# Reading an antibody interface with UPF0235 protein AUJ70_05155

A glutamine, flanked by a lysine pair and an asparagine, marks a polar loop on our target, the bacterial UPF0235 protein AUJ70_05155. We compare a ranked series of antibody Fv mutants directed at this site. All structures and binding outcomes here are computed, not measured.

Target sequence: MRIEIKVITKAKKEDVRKVSENSYRIKVAMPPEKGRANKRVVELLSEKFGVKKQNIRIISGETSSRKILEIGAWMI

Starting design: VH: QVQLVQSGAEVKKPGSSVKVSCKASGGTLINYDVSWVRQAPGQGLEYLGEVDVDFGKTNYNKKFKGRVTITADKSTSTAYMELSSLRSEDTAVYYCARNPSTPGSDNGGYDYWGQGTMVTVSS VL: DVVMTQSPLSLPVTLGQPASISCRSSQSLLANYGNNLLNWFQQRPGQSPRRLIYKASNRASGVPDRFSGSGSGTDFTLKISRVEAEDVGVYYCMQSLRLTDTFGQGTKLEIK

Backbone model:
């Protein structure tokens, strides 16, 4: 399953909000440096979708606030 | 070659806590999660939880609801598992094992296991 | 939690003959790019578990080629083409797709 996300870094409150069927806006407290924001994004999505973080992959936009991720689990 | 080396056997009374260590030698755990799995005598394997050694993020099996705490010290490549409010049914061998922590990694995890730590809970 | 069910739970085998162990999951383990997140472990008497197979069909380093894994979705099989005395032990399947890793009950392989 593929999703598009928009990431907002240095947020005071972390959040995962569904914007449309396969689109999310994600707020992380982490700064954007050294891939820490990306790792935190994947951790939040892991909790939301109930899959291990190792099964979530950023396939586009690794250094961009707009990313495409693949979630390794099929949800029916 | 190493390996994950665990702390020695423990005998505990009900209601107390135990803390088991798991140290890597011949490498670092910085790019790994450490998972903890236990095995009661004559029984199967049961996952307790894991920790990302670099970031400290944990995941716990809800069955143990607040009794397990898993931590790591990345400077010493050591992970720890603490189980509190011990009961007789917590008598088991406790194992650590490592998993790649990289998002999207191949599931090449559990490739190295510690030797196991026997924890006996008795009155 | 994903329930993993192994059969048989006890498997007596004659030396040199094949062995087959089944593992069924309560949910599909099919993930990205056709990967099935199922692992097989061997635990010899008195020893720690050791990984045999990952992603359903990939042999771990140092595992003899008489061991093979197959299956997809919810049904998986570990095969030993020719059982040797050193294969005695308990075999576990495990899923690592969901947050809580779960194991099958184990299959005890014995030489009869």
């Amino acid at each position: 399953m593929r999703i598009e996300i928009k990431v907002i870094t240095k947020a005071k409150k972390e959040d995962v909000r569904k914007v449309s069927e396969n689109s999310y806006r994600i707020k992380v407290a982490m700064p954007p440096e050294k891939g820490r924001a990306n790792k935190r994004v994947v951790e939040l999505l892991s909790e939301k979708f109930g899959v291990k973080k190792q099964n979530i992959r950023i396939i586009s936009g690794e250094t961009s606030s707009r990313k495409i991720l693949e979630i390794g689990a099929w949800m029916i | 070659q190493v390996q994950l080396v665990q702390s020695g056997a423990e005998v505990k009374k009900p209601g107390s806590s135990v803390k088991v260590s798991c140290k890597a030698s011949g490498g670092t755990l910085i790019n790994y999660d450490v998972s903890w799995v236990r095995q009661a005598p004559g029984q199967g394997l049961e996952y307790l939880g894991e920790v990302d050694v670099d970031f400290g993020k944990t995941n716990y099996n809800k069955k143990f609801k607040g009794r397990v705490t898993i931590t790591a010290d990345k400077s010493t490549s050591t992970a720890y598992m603490e189980l509190s409010s011990l009961r007789s049914e917590d008598t088991a061998v406790y194992y650590c094992a490592r998993n790649p922590s990289t998002p999207g990694s191949d599931n090449g995890g559990y490739d190295y296991w510690g030797q196991g730590t026997m924890v006996t809970v008795s009155s | 939690d994903v329930v993993m069910t192994q059969s048989p739970l006890s498997l007596p085998v004659t030396l040199g003959q094949p062995a087959s162990i089944s593992c069924r999951s309560s949910q599909s383990l099919l993930a990205n790019y056709g990967n099935n997140l199922l692992n097989w472990f061997q635990q010899r008497p008195g020893q720690s578990p050791r990984r045999l197979i990952y992603k359903a069909s990939n042999r771990a380093s140092g595992v003899p080629d008489r061991f093979s894994g197959s299956g997809s979705g919810t049904d998986f099989t570990l095969k030993i083409s020719r059982v040797e005395a050193e294969d005695v032990g308990v075999y576990y399947c495990m899923q690592s797709l969901r947050l809580t890793d779960t194991f099958g009950q184990g299959t005890k392989l014995e030489i009869k």

Numbering is sequential along each chain, and binder residues are labelled heavy or light. Each mutant is made from, and compared with, the best design so far.

## 1. Heavy D33A

Heavy D33, in CDR-H1, forms a salt bridge with target K53 and a hydrogen bond to target Q54. With alanine here, predicted binding decreases, so aspartate stays. The mutant cannot be placed reliably on the target, plausibly because a methyl group supports neither interaction.

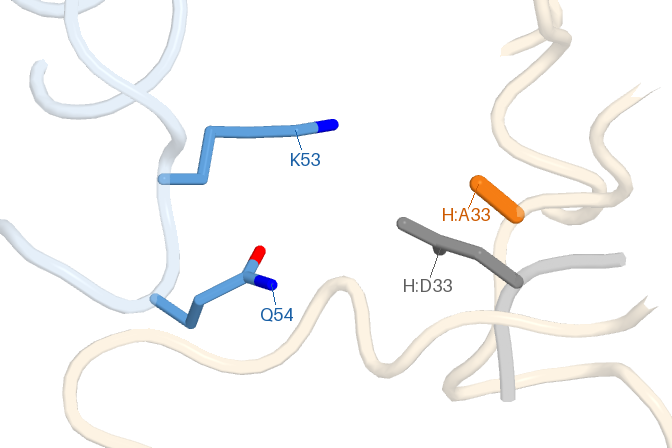
Heavy D33A near target K53 and Q54, with the old side chain gray, the new one orange and target residues blue. The close-ups each come from a single predicted structure, whose polar contacts are dashed; the description keeps to bonds found in a majority of the models.

## 2. Light L99F

Light L99, in CDR-L3, rests against target G50 and V51. The phenylalanine mutant is predicted to perform worse than the best design so far and is dropped. No dependable model of the complex emerges, though the rigid ring may be too bulky for this spot.

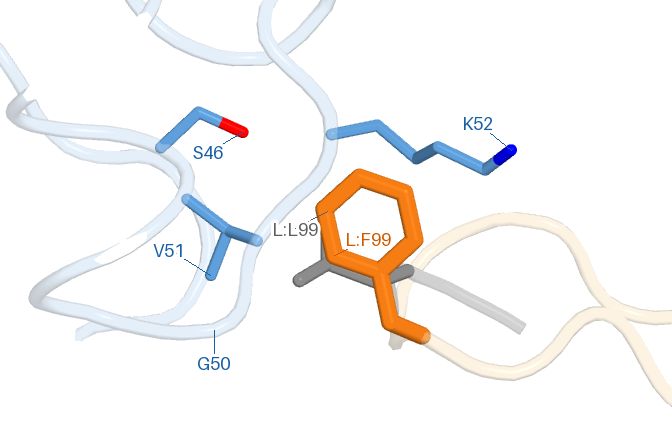
Light L99F with target S46, G50, V51 and K52.

## 3. Light Y33E

Light Y33, in CDR-L1, hydrogen-bonds to target E70. With glutamate, the modelled interaction keeps about the same strength, and tyrosine stays. Glutamate forms a salt bridge with target R57 but lies near the negative target E70, so attraction and repulsion may cancel.

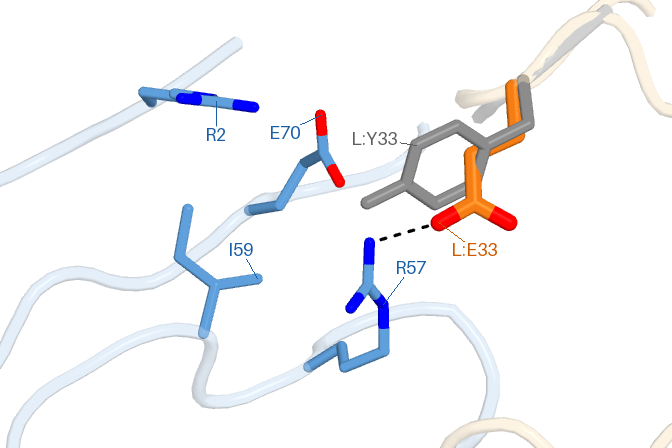
Light Y33E with target R2, R57, I59 and E70.

## 4. Heavy S101E

Heavy S101, in CDR-H3, only grazes target K39, K53 and Q54. With glutamate in place, the binder is expected to underperform the best design so far, so serine remains. The nearby lysines might seem to welcome an acid, and without a trustworthy pose the result stays unexplained.

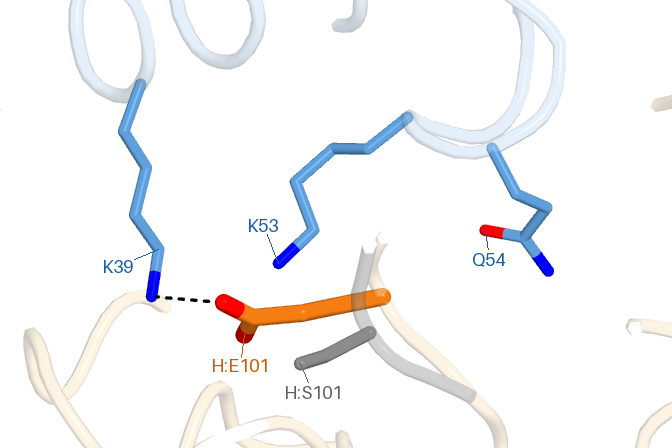
Heavy S101E with target K39, K53 and Q54.

## 5. Light L37R

Light L37, in CDR-L1, lies against target N55. Arginine here is a predicted improvement for binding and is carried forward. It preserves that packing and adds a hydrogen bond to target N55, whose amide probably prefers a polar partner. Elsewhere, heavy D54 gains a salt bridge with target R36, and heavy F55 meets target M30.

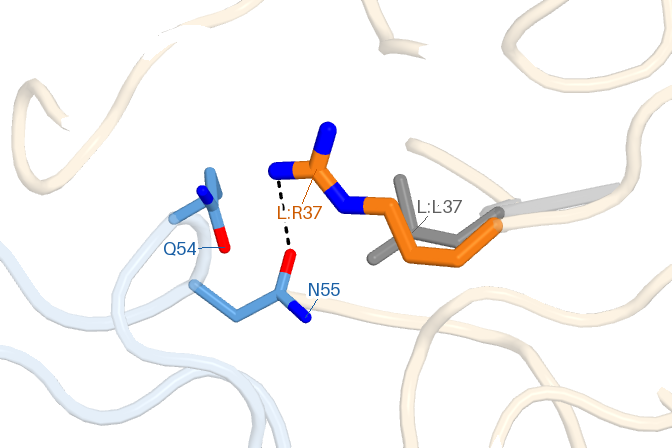
Light L37R with target Q54 and N55.

## 6. Heavy G109F

Heavy G109, in CDR-H3, has no lasting contact with the target. Computed binding increases with phenylalanine, which joins the best design so far. The ring settles against target K52 and Q54, probably filling empty space. Even polar side chains have methylene groups that an aromatic ring can cover.

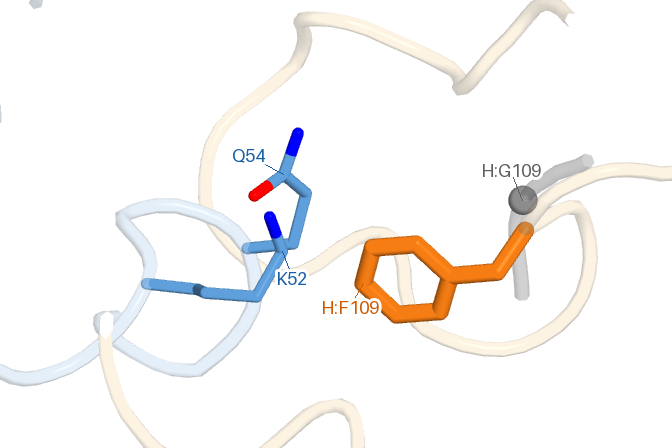
Heavy G109F with target K52 and Q54.

## 7. Heavy D52S

Heavy D52, in CDR-H2, forms salt bridges with target K39 and K53 while sitting near the like-charged target E43. The serine mutant performs worse in the prediction and is set aside. Serine only brushes target E43 and K53, suggesting that the salt bridges outweigh any repulsion the aspartate suffers.

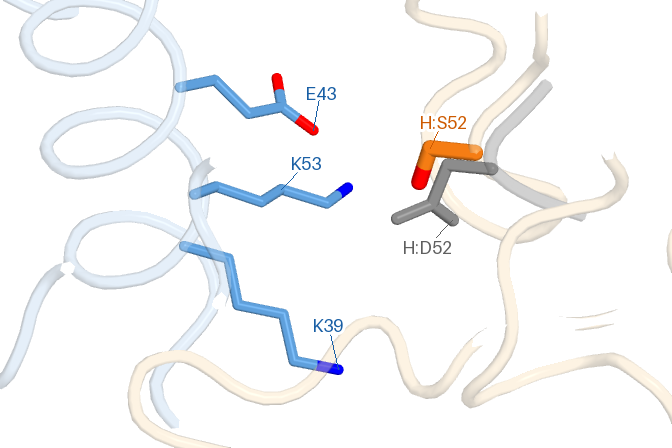
Heavy D52S with target K39, E43 and K53.

## 8. Light L97R

Light L97, in CDR-L3, leans on target N55 and hydrogen-bonds through its backbone to target K52 and N55. With arginine, the modelled interaction loses strength, so leucine stays. The backbone bonds survive and arginine bonds to the backbone of target G72, but the packing on target N55 disappears. Contacts also shift elsewhere: light Y33 leaves target E70, and light L99 leaves target K52. The hydrogen bonds gained apparently fail to repay these losses.

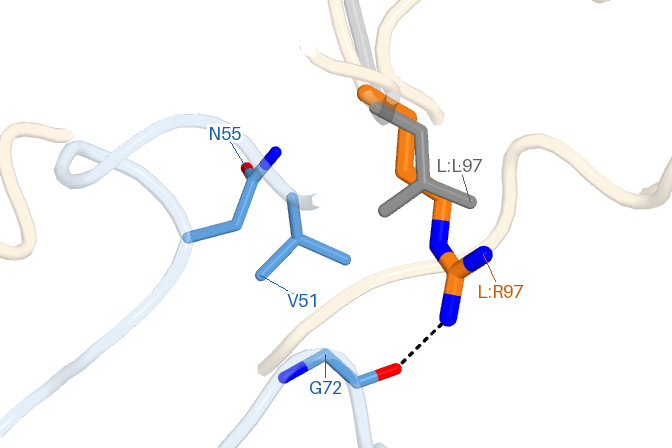
Light L97R with target V51, N55 and G72.

## 9. Heavy G104S

Heavy G104, in CDR-H3, makes backbone-to-backbone hydrogen bonds with target Q54 and I56. With serine in place, the binder is predicted to roughly match the best design so far, which keeps glycine. Serine holds no steady contact, but neighbouring heavy P103 now presses on target Q54 and R57, perhaps compensating.

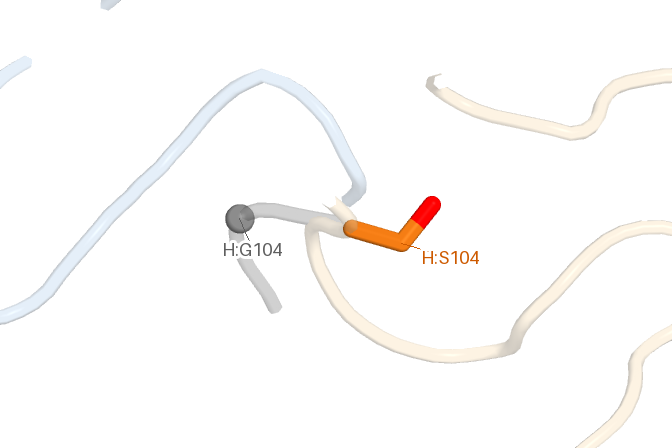
Heavy G104S, with the old binder overlaid on the new pose and no target residue near enough to draw.

## 10. Heavy D106S

Heavy D106, in CDR-H3, skims target Q54 and N55. Serine is a neutral replacement for predicted binding and is not adopted. Its contact with those residues is equally faint, suggesting that the charge here contributes little.

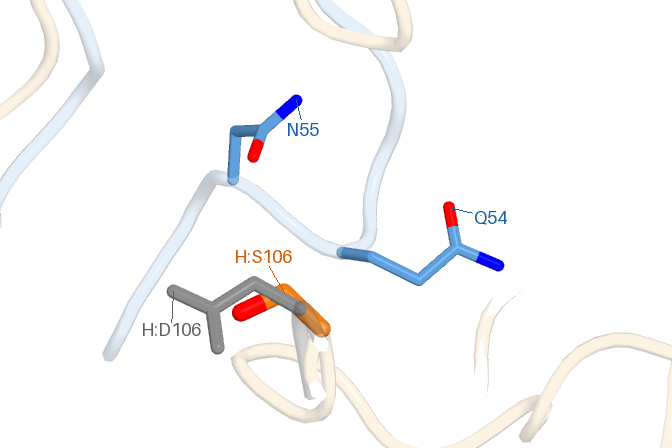
Heavy D106S with target Q54 and N55.

## 11. Light L99D

Light L99 now nestles against target G50, V51 and K52, with a backbone hydrogen bond to target G50. For aspartate, the computed change in binding is a decrease, and leucine remains. The mutant still touches target G50 and V51 but loses the packing on target K52, while light Y33 loses its hydrogen bond to target E70. Partly burying a charge without a partner may add to the cost.

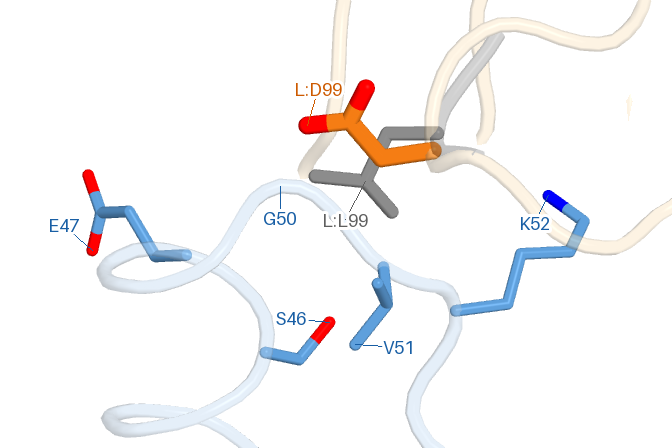
Light L99D with target S46, E47, G50, V51 and K52.

## 12. Light Y33E

In the present background, light Y33 hydrogen-bonds to target R2 and E70 and lies against target E70, W74 and M75. The glutamate mutant is predicted to perform on par with the best design so far and is not kept. Glutamate finds no stable partner, so tyrosine's contacts may be worth less than they look.

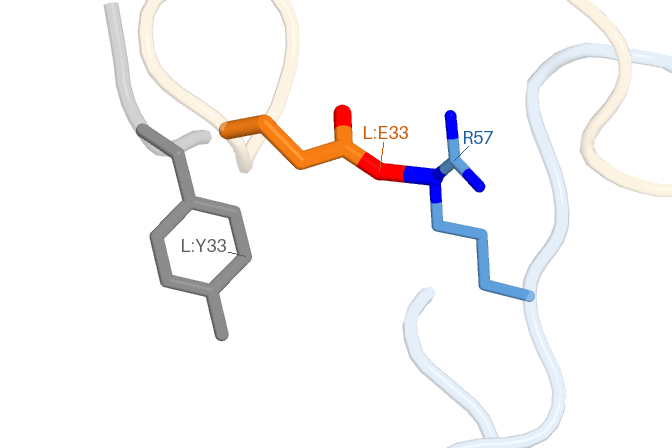
Light Y33E with target R57, the old binder overlaid on the new pose.

## 13. Light Y33N

Asparagine replaces the same tyrosine, which touches target R2, E70, W74 and M75. The modelled interaction roughly keeps its strength, and tyrosine stays. Asparagine scarcely reaches target R57. New hydrogen bonds may compensate, from light N32 to the backbone of target I71 and G72, and from heavy S101 to target K39.

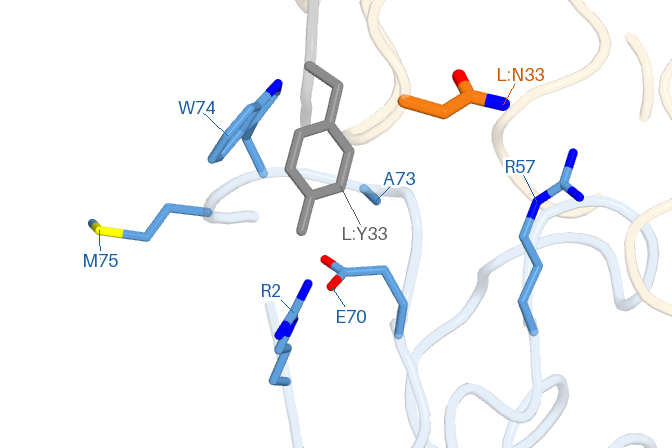
Light Y33N with target R2, R57, E70, A73, W74 and M75.

## 14. Heavy F55S

Heavy F55, in CDR-H2, covers target M30, R36 and K39. With serine in place, the binder is predicted to outbind the best design so far, and the replacement is carried forward. Serine hydrogen-bonds to target E43, while heavy S105 gains a backbone bond with target Q54. A small hydroxyl may suit this charged helix better than a large hydrophobic ring.

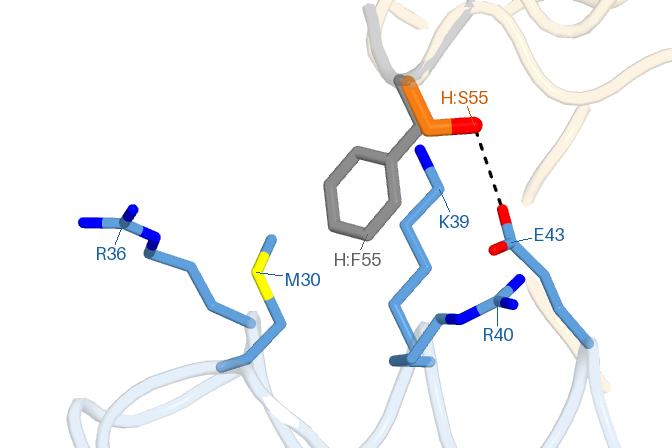
Heavy F55S with target M30, R36, K39, R40 and E43.

## 15. Heavy T102K

Heavy T102, in CDR-H3, makes only glancing contact with target Q54. Lysine is computed to be neutral for binding, so threonine remains. It too just grazes target Q54, and its charge apparently finds nothing to pair with.

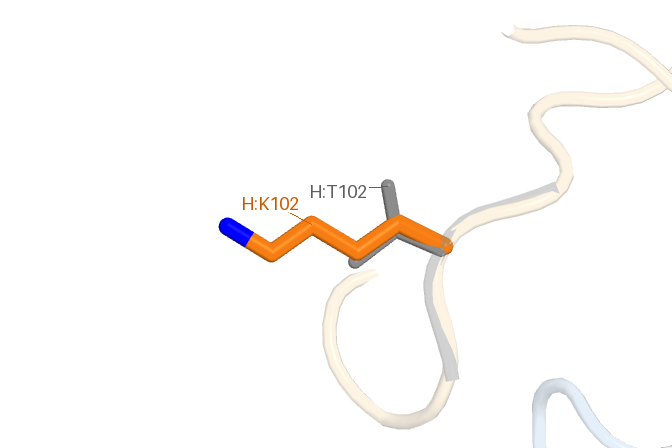
Heavy T102K, with no target residue near enough to draw.

## 16. Light N32Y

Light N32, in CDR-L1, sits against target E70. Tyrosine brings essentially no predicted change in binding and is not adopted. The ring spreads over target N55, R57, E70 and G72, and the contacts do not explain why this wider footprint earns nothing.

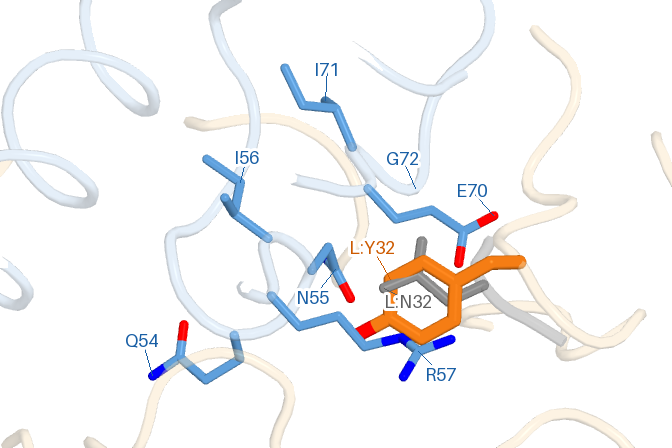
Light N32Y with nearby target residues, including N55, R57, E70 and G72.

## 17. Light L99N

Light L99 still touches target G50, V51 and K52. The asparagine mutant is expected to perform about as well as the best design so far, and leucine stays. Asparagine retains the contacts with target G50 and V51, and hydrogen-bonds to the side chain of target S46 and the backbone of target S46 and K52. Unlike aspartate, its neutral amide can donate hydrogen bonds, which may offset the lost packing on target K52.

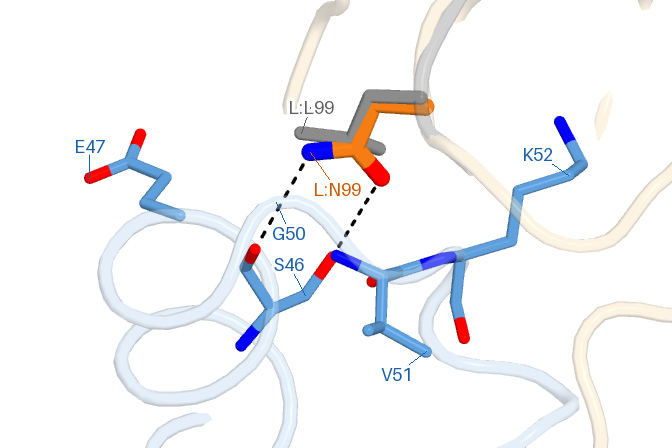
Light L99N with target S46, E47, G50, V51 and K52.

## What this target wants from a binder

The best design overall combines light L37R, heavy G109F and heavy F55S. It is predicted to bind far better than the start, with moderate confidence in the modelled interface.

Final design: VH: QVQLVQSGAEVKKPGSSVKVSCKASGGTLINYDVSWVRQAPGQGLEYLGEVDVDSGKTNYNKKFKGRVTITADKSTSTAYMELSSLRSEDTAVYYCARNPSTPGSDNGFYDYWGQGTMVTVSS VL: DVVMTQSPLSLPVTLGQPASISCRSSQSLLANYGNNRLNWFQQRPGQSPRRLIYKASNRASGVPDRFSGSGSGTDFTLKISRVEAEDVGVYYCMQSLRLTDTFGQGTKLEIK

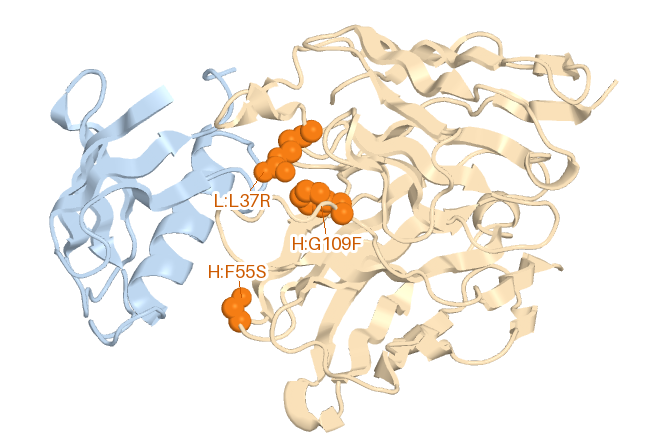
The final complex, with the target pale blue, the binder pale orange and side chains that differ from the start as orange spheres.

The predictions favor acids facing the target's lysines, particularly heavy D33 and heavy D52 around target K53 and K39. Heavy E50 and light D101 pair with target K52, although no mutant tests them. Along the target loop from K52 to N55, the models favor an aromatic ring at heavy 109, arginine at light 37 and leucine at light 97. Beside the helix, they prefer a small polar residue at heavy 55. Light 99 accepts a medium-sized, uncharged side chain, either leucine or asparagine.

The predictions argue against removing the acids at heavy 33 and 52, adding an acid at heavy 101 or light 99, or placing arginine at light 97 or phenylalanine at light 99. They are largely indifferent to the replacements tried at light 32 and 33 and at heavy 102, 104 and 106.